# An antibody Fv against an XRE family transcriptional regulator

The surface we are looking at is mostly helical. It carries a run of aspartates and arginines, interspersed with glycine, alanine and leucine, and the N terminus lies at its rim. It belongs to an XRE family transcriptional regulator from Rhodospirillales, and our sequence may be just one domain of that protein.

Here is the target: MILQSAYGILSHVGVCNTKAQFSRDWLGASPSYFTSMEARQRQPNMMVLMGLAARLELLVDRLAGDPRYQDQRGLLERLLGDLWDDMRARALAAAPKCRAAGLCQ

And here is the starting Fv, with its heavy (VH) and light (VL) variable domains: VH: QVQLQQWGAGLLKPSETLSLTCGVYGESFSGNYWSWVRQPPGKRLEWIGEIFHSGFAYYHPSLKSRVTISLDMSKNQFSLNLTSVTAADTAVYFCARINREFITRLDPWGQGTLVTVSS VL: DIQMTQSPSFVSASVGDRVTITCRASQGGSARVAWYQQKPGKAPKLVIYAAILLQSGVPSRFSGSGSGTEFTLTISSLQPEDFATYYCQHRSNDWSFGQGTKLEIK

A model of the two together, with the target as the first chain:
């Protein structure tokens, strides 16, 4: 799901070569974390997602302004946006009775 | 209020190139994302691809080799080119805005263009 | 990559009825589900986003719910203008749409 998308994009852009490296370096977890989550079809908690988003932001900033990496930066920006959408949607699903942006009671 | 209007040729022969244009009215191109979606007769909607205001385009893997989405910032327009069409490309084609103000969603949509690939 | 499966494919209902349409994702873990209404010859119109949020200008009789792999669109009291085809949609790498549910007047 979102972690599989993140791994695929990070591998494609060349900053992550193995699932164990993804787990350690991008998720801040044990080397088997990602493969375990895939095998069980589980979703990571919000802290793991926030850590991934923060690390992605650092990478996107590092690539900013370099036309050689425009396509890679675009893929990463798209992933980052989807990651934030996922976190926002999960947060709203947990909040009682939130309707339309800005209207919570 | 943003509105999308689309135009282009609706009848093609096999091997020709599909070319559609979508005009954006009521807001500037800057800071927004734009997409093309198609619907074969009687079938589900199929996403084709999207383009960011930066010029970065991302396509459905099954169409990536044949599709190009482009921006024209001076005209507030974006376009779809799909090469080497076949009967399987017969569909109603829609442009749509990718709204990212809070949660990403497709809103609004263009009026649709029926494209028929005849033999 | 994520497949969306809708049920039922077809609903025959009367004005005033409560209608529920279900959409199931092949993989869970996101509430990034939207619902669209499409009338014949027209473009889709966004009804619900983030599984539960009502789009501006859409009547309050429409509501969305669900999490994980199962999501629902509910129309609490069906009106004549609600007869249309409804699509669920999920975004992961791609925008993935359900096959649609046609809602017809009985």
């Amino acid at each position: 799901m979102i972690l599989q998308s993140a791994y695929g994009i990070l591998s494609h852009v060349g900053v992550c070569n193995t699932k164990a490296q993804f787990s350690r370096d991008w998720l801040g977890a044990s080397p088997s974390y990602f493969t375990s989550m895939e095998a069980r079809q589980r979703q990571p908690n919000m802290m793991v997602l926030m850590g991934l988003a923060a690390r992605l932001e650092l990478l996107v900033d590092r690539l900013a302004g370099d036309p050689r990496y425009q396509d890679q930066r675009g893929l990463l920006e798209r992933l980052l946006g989807d990651l934030w959408d996922d976190m926002r949607a999960r947060a709203l699903a947990a909040a009682p009775k939130c309707r339309a942006a800005g209207l919570c009671q | 209020q943003v509105q999308l209007q689309q135009w282009g040729a609706g009848l093609l022969k096999p091997s020709e190139t599909l070319s559609l244009t979508c005009g954006v009215y009521g807001e500037s191109f800057s800071g927004n994302y734009w997409s093309w979606v198609r619907q074969p007769p009687g079938k589900r909607l199929e996403w084709i691809g999207e383009i960011f205001h930066s010029g970065f385009a991302y396509y459905h893997p099954s169409l990536k080799s044949r599709v190009t989405i482009s921006l024209d910032m001076s005209k507030n327009q974006f376009s779809l080119n799909l090469t080497s069409v076949t009967a399987a490309d017969t569909a109603v084609y829609f442009c749509a805005r990718i709204n990212r103000e809070f949660i990403t969603r497709l809103d609004p949509w263009g009026q649709g263009t029926l494209v028929t690939v005849s033999s | 990559d994520i497949q969306m499966t809708q049920s039922p494919s077809f609903v025959s209902a009367s004005v005033g009825d409560r209608v529920t349409i279900t959409c199931r994702a092949s993989q869970g873990g996101s509430a990034r589900v939207a619902w669209y209404q499409q009338k014949p010859g027209k473009a889709p119109k966004l009804v619900i986003y983030a599984a539960i949020l009502l789009q501006s200008g859409v009547p309050s009789r429409f509501s969305g719910s669900g999490s994980g792999t199962e999501f629902t669109l509910t129309i609490s009291s069906l009106q004549p203008e609600d007869f249309a085809t409804y699509y669920c949609q999920h975004r992961s790498n791609d925008w993935s749409f359900g096959q649609g549910t046609k809602l017809e007047i009985k």

Residues are numbered sequentially along each chain, not by an antibody scheme. Binder residues carry VH or VL, and all others are the target's. Every structure and effect comes from a prediction model and its interface score, with no experiment behind it. Each trial mutates the best design so far and is compared with it.

## The central helical face and its flanks

We begin with VH Glu50Trp + VL Ser30Arg, and the predicted effect is strongly negative. In the starting design, VH Glu50 in CDR-H2 forms a salt bridge with Arg78, while VL Ser30 in CDR-L1 hydrogen bonds to Asp86. The variant cannot be placed on the target with confidence. Tryptophan offers Arg78 no counter-charge, and arginine may be too long for the serine's place, but we cannot divide the blame. The starting design stays.

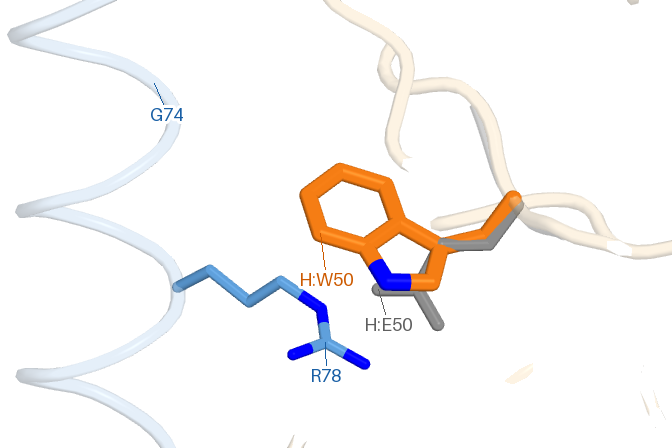
VH Glu50Trp, overlaid on the earlier pose near Gly74 and Arg78, with the old side chain in gray, the new one in orange and target residues in blue. Dashes in these pictures mark polar contacts in a single prediction; a bond that most other predictions lack is treated as absent in the text.

Next comes VL Gly28Asp + VL Ala31Gly, which is superior by the score. Both sit in CDR-L1. VL Gly28 makes a backbone hydrogen bond to Gln43, whereas the aspartate rests against that residue. VL Ala31 packs against Ala89, which the glycine only grazes. The loop may settle more comfortably, though these contacts do not explain the gain or assign it to either mutation. We carry both forward.

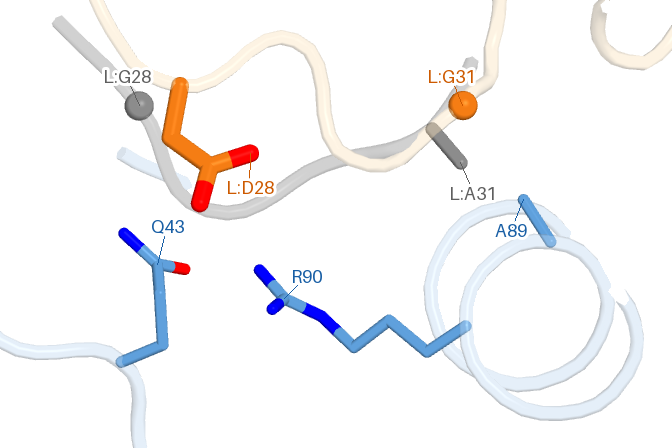
VL Gly28Asp + VL Ala31Gly, with Gln43, Ala89 and Arg90.

With VH Ile103Pro, the predicted effect is strongly negative. This CDR-H3 isoleucine lies against Asp85 and Arg88, and with proline the model finds no reliable pose. Proline shortens the side chain's reach and constrains the backbone. That probably matters here, because the neighbors on either side use their backbones to hydrogen bond to the target. We keep isoleucine.

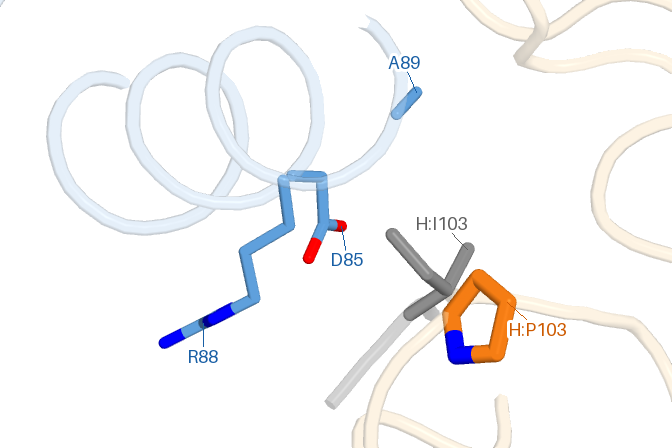
VH Ile103Pro, with Asp85, Arg88 and Ala89.

VH Phe56Val + VL Arg91Met is far inferior by the score. The ring of VH Phe56, in CDR-H2, covers Asp71, Gly74 and Leu75. VL Arg91, in CDR-L3, forms a salt bridge with Asp82. The pair removes both a broad packing surface and a charge, and the pose becomes uncertain. Either loss could be responsible, and neither mutation is kept.

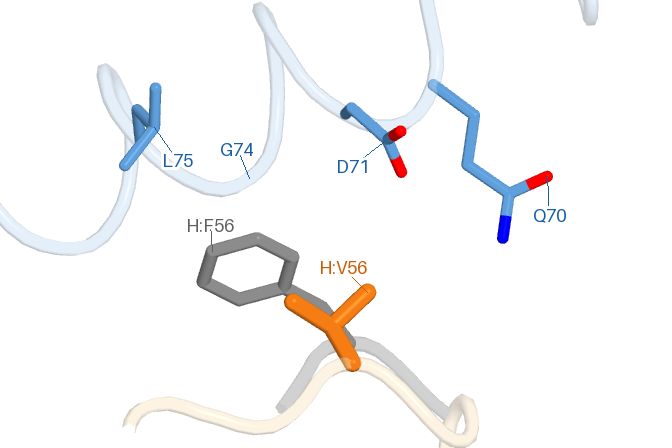
VH Phe56Val, with Asp71, Gly74 and Leu75.

## The rim of the site and CDR-H2

For VL Ser92Tyr, the score is essentially unchanged. The CDR-L3 serine only brushes Asp82. Tyrosine reaches the N terminus, hydrogen bonding to the backbone of Met1 and Ile2 and packing against them and Ser5, while VL Gln27 gains packing on Met1. So added contacts need not improve a design, perhaps because a chain end is mobile and gives little support. Serine stays.

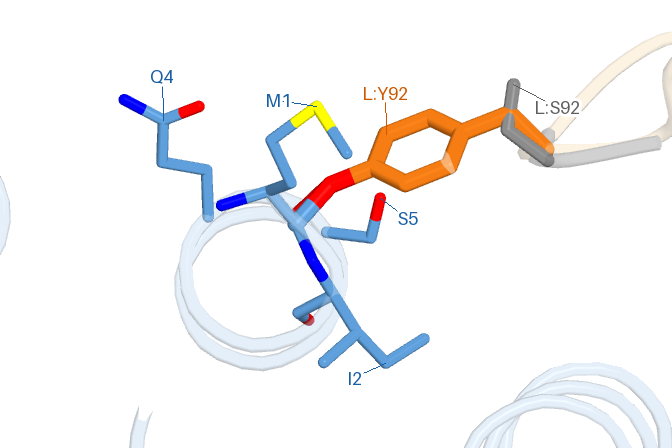
VL Ser92Tyr, with Met1, Ile2, Gln4 and Ser5.

Moving into the framework, VL Tyr49Arg has a strongly negative predicted effect. The tyrosine has no stable contact with the target, yet the arginine variant has no dependable pose. Direct contacts cannot explain that. The ring may support the neighboring loops, and we leave it in place.

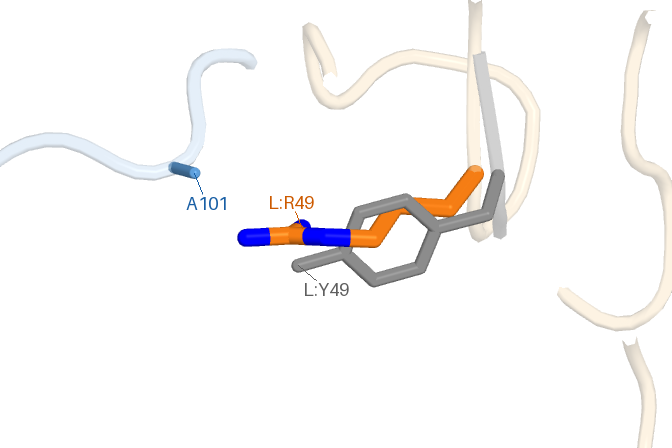
VL Tyr49Arg, overlaid on the earlier pose near Ala101.

Back in CDR-H2, VH Tyr58Ala is far inferior by the score. The tyrosine packs against Leu75 and Arg78, and an aromatic ring suits both a leucine and the long arm of an arginine. With only a methyl group left, the model no longer settles on a pose. Since this is a single mutation, we can infer that the tyrosine is an important support, and we retain it.

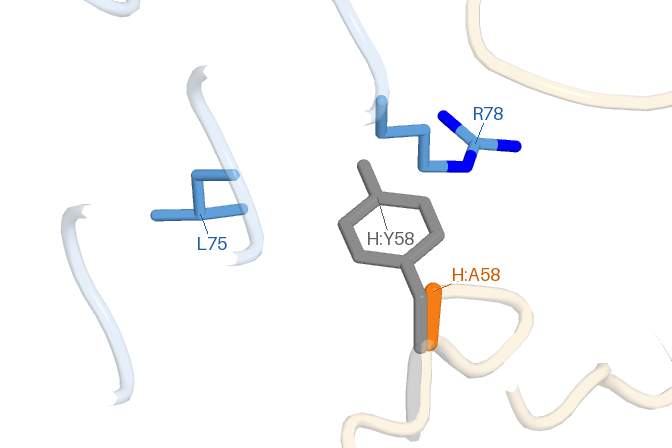
VH Tyr58Ala, overlaid on the earlier pose beside Leu75 and Arg78.

In the same loop, VH Phe52Asn has a neutral predicted effect. This phenylalanine packs on Arg78 in the starting design, but in the best design so far it makes no lasting contact, and neither does asparagine. There seems to be little here to lose. With nothing gained, phenylalanine remains.

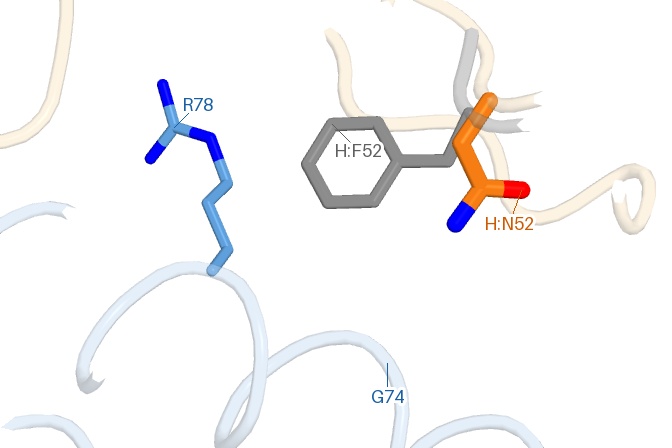
VH Phe52Asn, with Gly74 and Arg78.

The combination VH Phe56Asp + VL Ile52Leu is much inferior by the score and yields no trustworthy pose. Aspartate replaces the ring over Asp71, Gly74 and Leu75, and would put a negative charge near Asp71. VL Ile52, in CDR-L2, only skims Leu92 and Ala100. The VH mutation is the likelier cause, though this trial does not isolate it. We discard both.

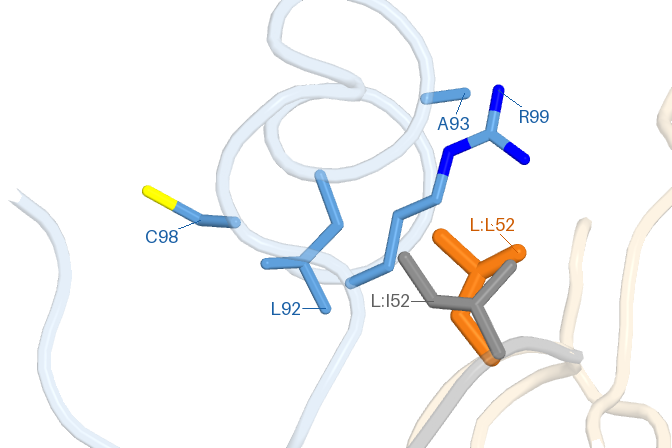
VL Ile52Leu, overlaid on the earlier pose near Leu92, Ala93, Cys98 and Arg99.

## The light chain loops and the Gln70 edge

Now take VL Arg91Lys, whose predicted effect is positive. Arginine at this position forms a salt bridge with Asp82 while sitting close to the like charge of Arg78. Lysine does the same, so the contacts alone do not account for the improvement. Its smaller charged tip may fit more easily between the two. Lysine joins the best design so far.

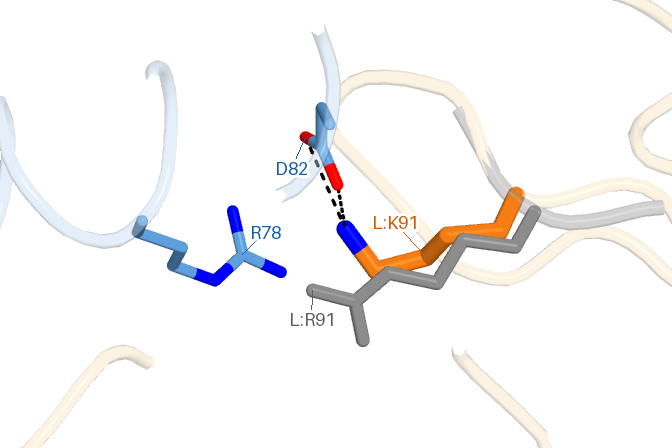
VL Arg91Lys, with Arg78 and Asp82.

Further along CDR-L3, VL Asn93Arg + VL Trp95Gln is far inferior by the score. VL Asn93 hydrogen bonds to Arg78 through both backbone and side chain, and VL Trp95 touches it lightly. After mutation, the pose is unresolved. Another positive charge could repel Arg78, and losing the tryptophan could loosen the loop. We take neither forward.

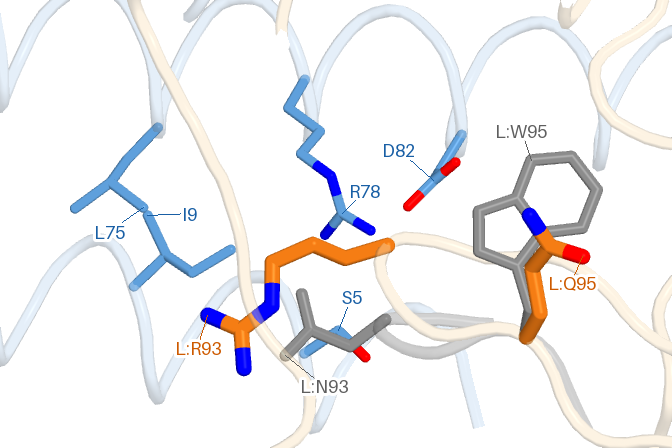
VL Asn93Arg + VL Trp95Gln, overlaid on the earlier pose near Ser5, Leu75, Arg78 and Asp82.

For VL Gly31Val + VL Ser56Ile, the predicted effect is negative. Where glycine hardly meets Ala89, valine presses against Ala89, Arg90 and Ala93. VL position 56, in CDR-L2, has no persistent contact either way. Elsewhere, VH Ile103 shifts from Asp85 to Ala89, VL Gln27 loses its hydrogen bond to the Met1 backbone, and VL Ser30 comes off Arg90. The valine may be nudging the binder out of position, although it is not tested alone. The pair is dropped.

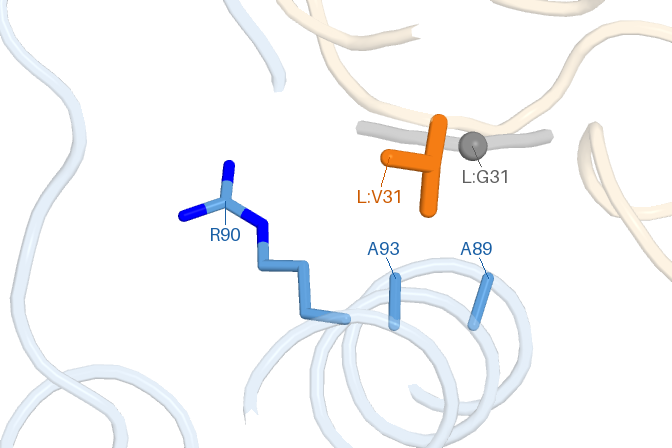
VL Gly31Val, with Ala89, Arg90 and Ala93.

At the edge of CDR-H2, VH Ser54Leu is inferior by the score. Serine makes only glancing contact with Gln70, while the leucine variant forms a backbone hydrogen bond to it. That new bond does not explain the decline. A nonpolar side chain left exposed to solvent is one possible cost. We stay with serine.

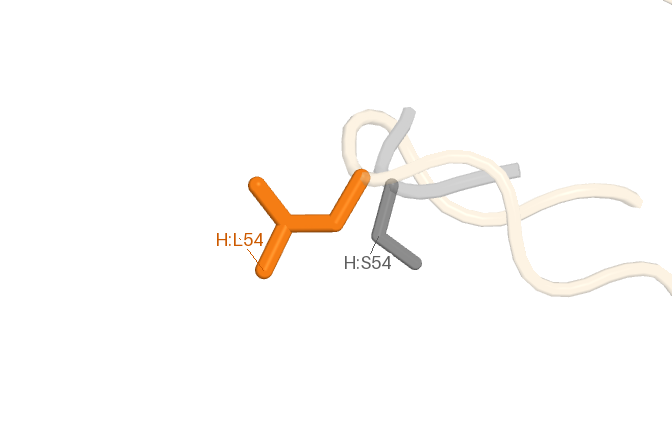
VH Ser54Leu, with no target residue near enough to be drawn.

The predicted effect of VL Ser30Ile + VL Ile52Asp is strongly negative. VL Ser30 hydrogen bonds to Asp86 and rests on Arg90, but isoleucine has no hydroxyl and merely brushes Ala89 and Ala93. VL position 52 trades packing on Leu92 for a salt bridge with Arg99. The center also rearranges: VH Arg100 gains packing on Gly81 and a salt bridge with Asp82, while Asp85 loses its packing with VH Ile103 and VL Arg32 and its hydrogen bond to the VH Thr104 backbone. The new salt bridges apparently cannot make up for these losses, and both mutations are set aside.

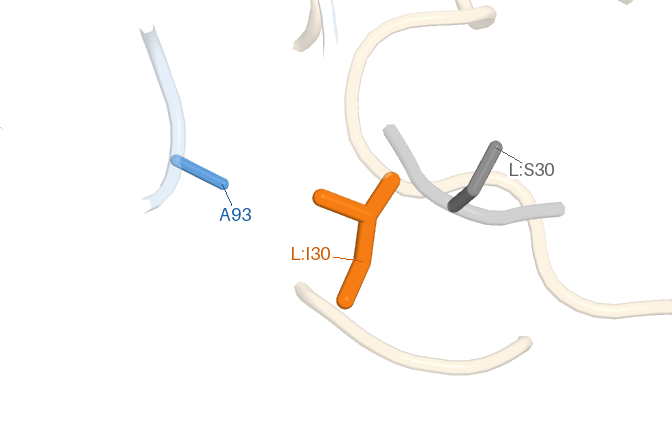
VL Ser30Ile near Ala93, with the old binder overlaid on the new pose.

On its own, VL Ser30Tyr is inferior by the score. Tyrosine packs against Gln43, Asp86 and Arg90, but it hydrogen bonds to Gln43 instead of Asp86. The likely lesson is that a short hydroxyl-bearing side chain suits Asp86, and a longer one overshoots. That reading also fits the paired trials with arginine and isoleucine here. Serine is retained.

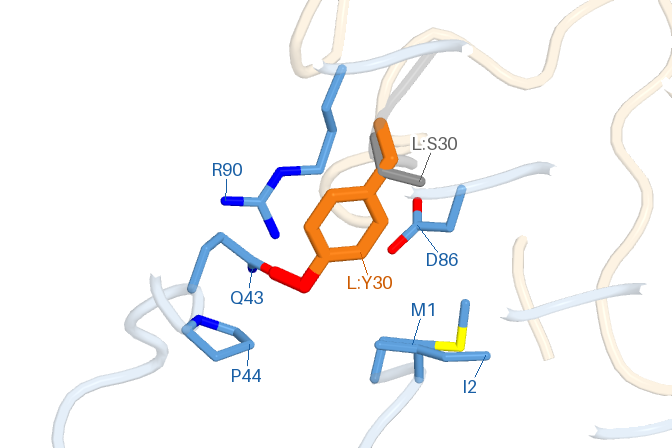
VL Ser30Tyr, with Gln43, Asp86 and Arg90 among the surrounding residues.

## The heavy chain over Gly74 and Asp85

VH Phe56Leu has a strongly negative predicted effect. Phenylalanine spans Asp71, Gly74 and Leu75, whereas leucine reaches only Gly74. Glycine has no side chain, so it leaves an open patch on the helix where a flat ring can lie. A branched side chain seems a poor substitute even though it is also hydrophobic. We keep the ring.

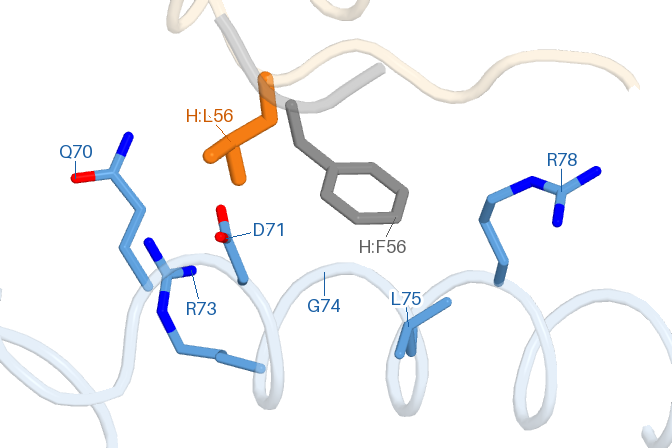
VH Phe56Leu, with Asp71, Gly74 and Leu75 among the nearby residues.

In CDR-H3, VH Thr104Lys is superior by the score. Threonine hydrogen bonds to Asp85 through its side chain and backbone. Lysine preserves the backbone bond and forms salt bridges with Asp82 and Asp85. VH Ile103 also gains packing on Ala89, while VH Phe102 loses it on Leu92. A long, positive side chain plausibly suits these aspartates, which lie about a helical turn apart. We adopt the lysine.

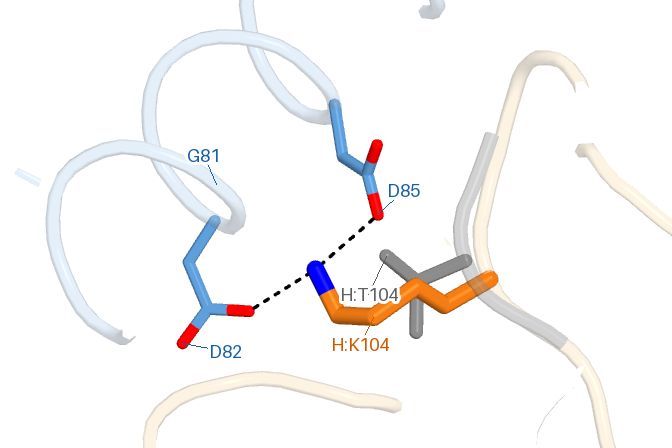
VH Thr104Lys, with Gly81, Asp82 and Asp85.

With VH Phe56Ser, the predicted effect is negative. The ring's packing on Asp71, Gly74 and Leu75 disappears, and serine makes no consistent contact. VH Tyr58 gains a hydrogen bond to the Gly74 backbone, which may cushion the loss. Serine costs less than leucine does, albeit in a design that now includes VH Lys104, so the penalty does not simply track size. Phenylalanine stays.

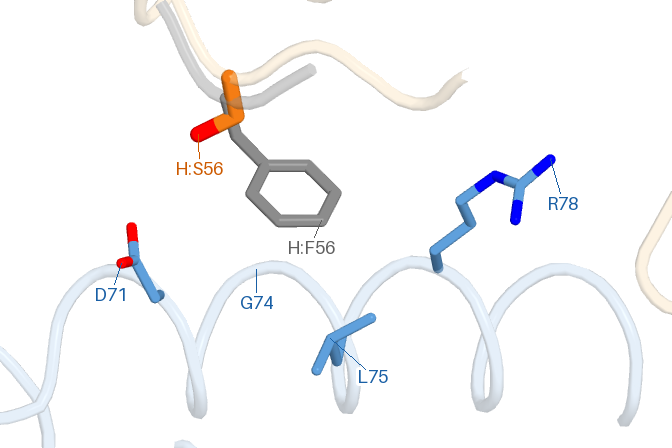
VH Phe56Ser, with Asp71, Gly74, Leu75 and Arg78.

## What this surface asks of a binder

The best design overall carries VH Thr104Lys + VL Gly28Asp + VL Ala31Gly + VL Arg91Lys. It is far superior to the start by the score, and its interface is predicted with confidence.

Here is its sequence: VH: QVQLQQWGAGLLKPSETLSLTCGVYGESFSGNYWSWVRQPPGKRLEWIGEIFHSGFAYYHPSLKSRVTISLDMSKNQFSLNLTSVTAADTAVYFCARINREFIKRLDPWGQGTLVTVSS VL: DIQMTQSPSFVSASVGDRVTITCRASQDGSGRVAWYQQKPGKAPKLVIYAAILLQSGVPSRFSGSGSGTEFTLTISSLQPEDFATYYCQHKSNDWSFGQGTKLEIK

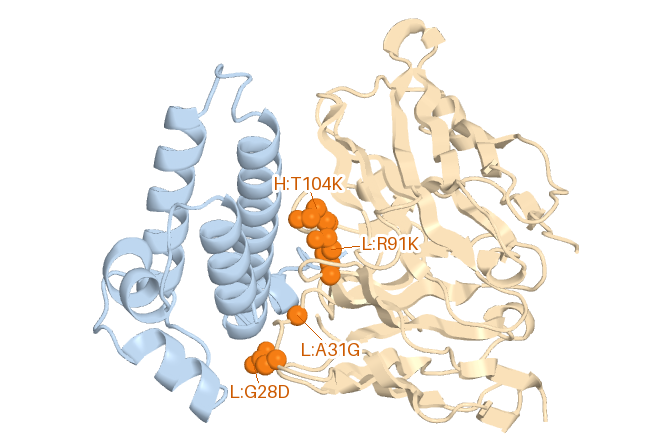
The final complex, with the target in pale blue, the binder in pale orange and the side chains that differ from the start as orange spheres.

The predictions favor positive side chains facing the central aspartates: lysine at VH 104 for Asp82 and Asp85, and lysine over arginine at VL 91 for Asp82. Beside them, they favor aromatic rings, with VH Phe56 across Asp71, Gly74 and Leu75, and VH Tyr58 against Leu75 and Arg78. They also favor isoleucine over proline at VH 103, a small hydroxyl at VL 30 for Asp86, and VL Asp28 together with VL Gly31.

In the model, Arg78 is held by VH Glu50 and VL Asn93, though these are only ever mutated alongside other residues. VL Arg32 pairs with Asp86 and VH Phe102 meets Arg88, but neither is tested.

The predictions argue against giving up the rings at VH 56, VH 58 or VL 49, and against adding bulk at VL 30, VH 54 or probably VL 31. Extra contacts with the N terminus bring no predicted gain. Above all, they favor matching the charges of Asp82 and Asp85 while leaving the surrounding packing intact.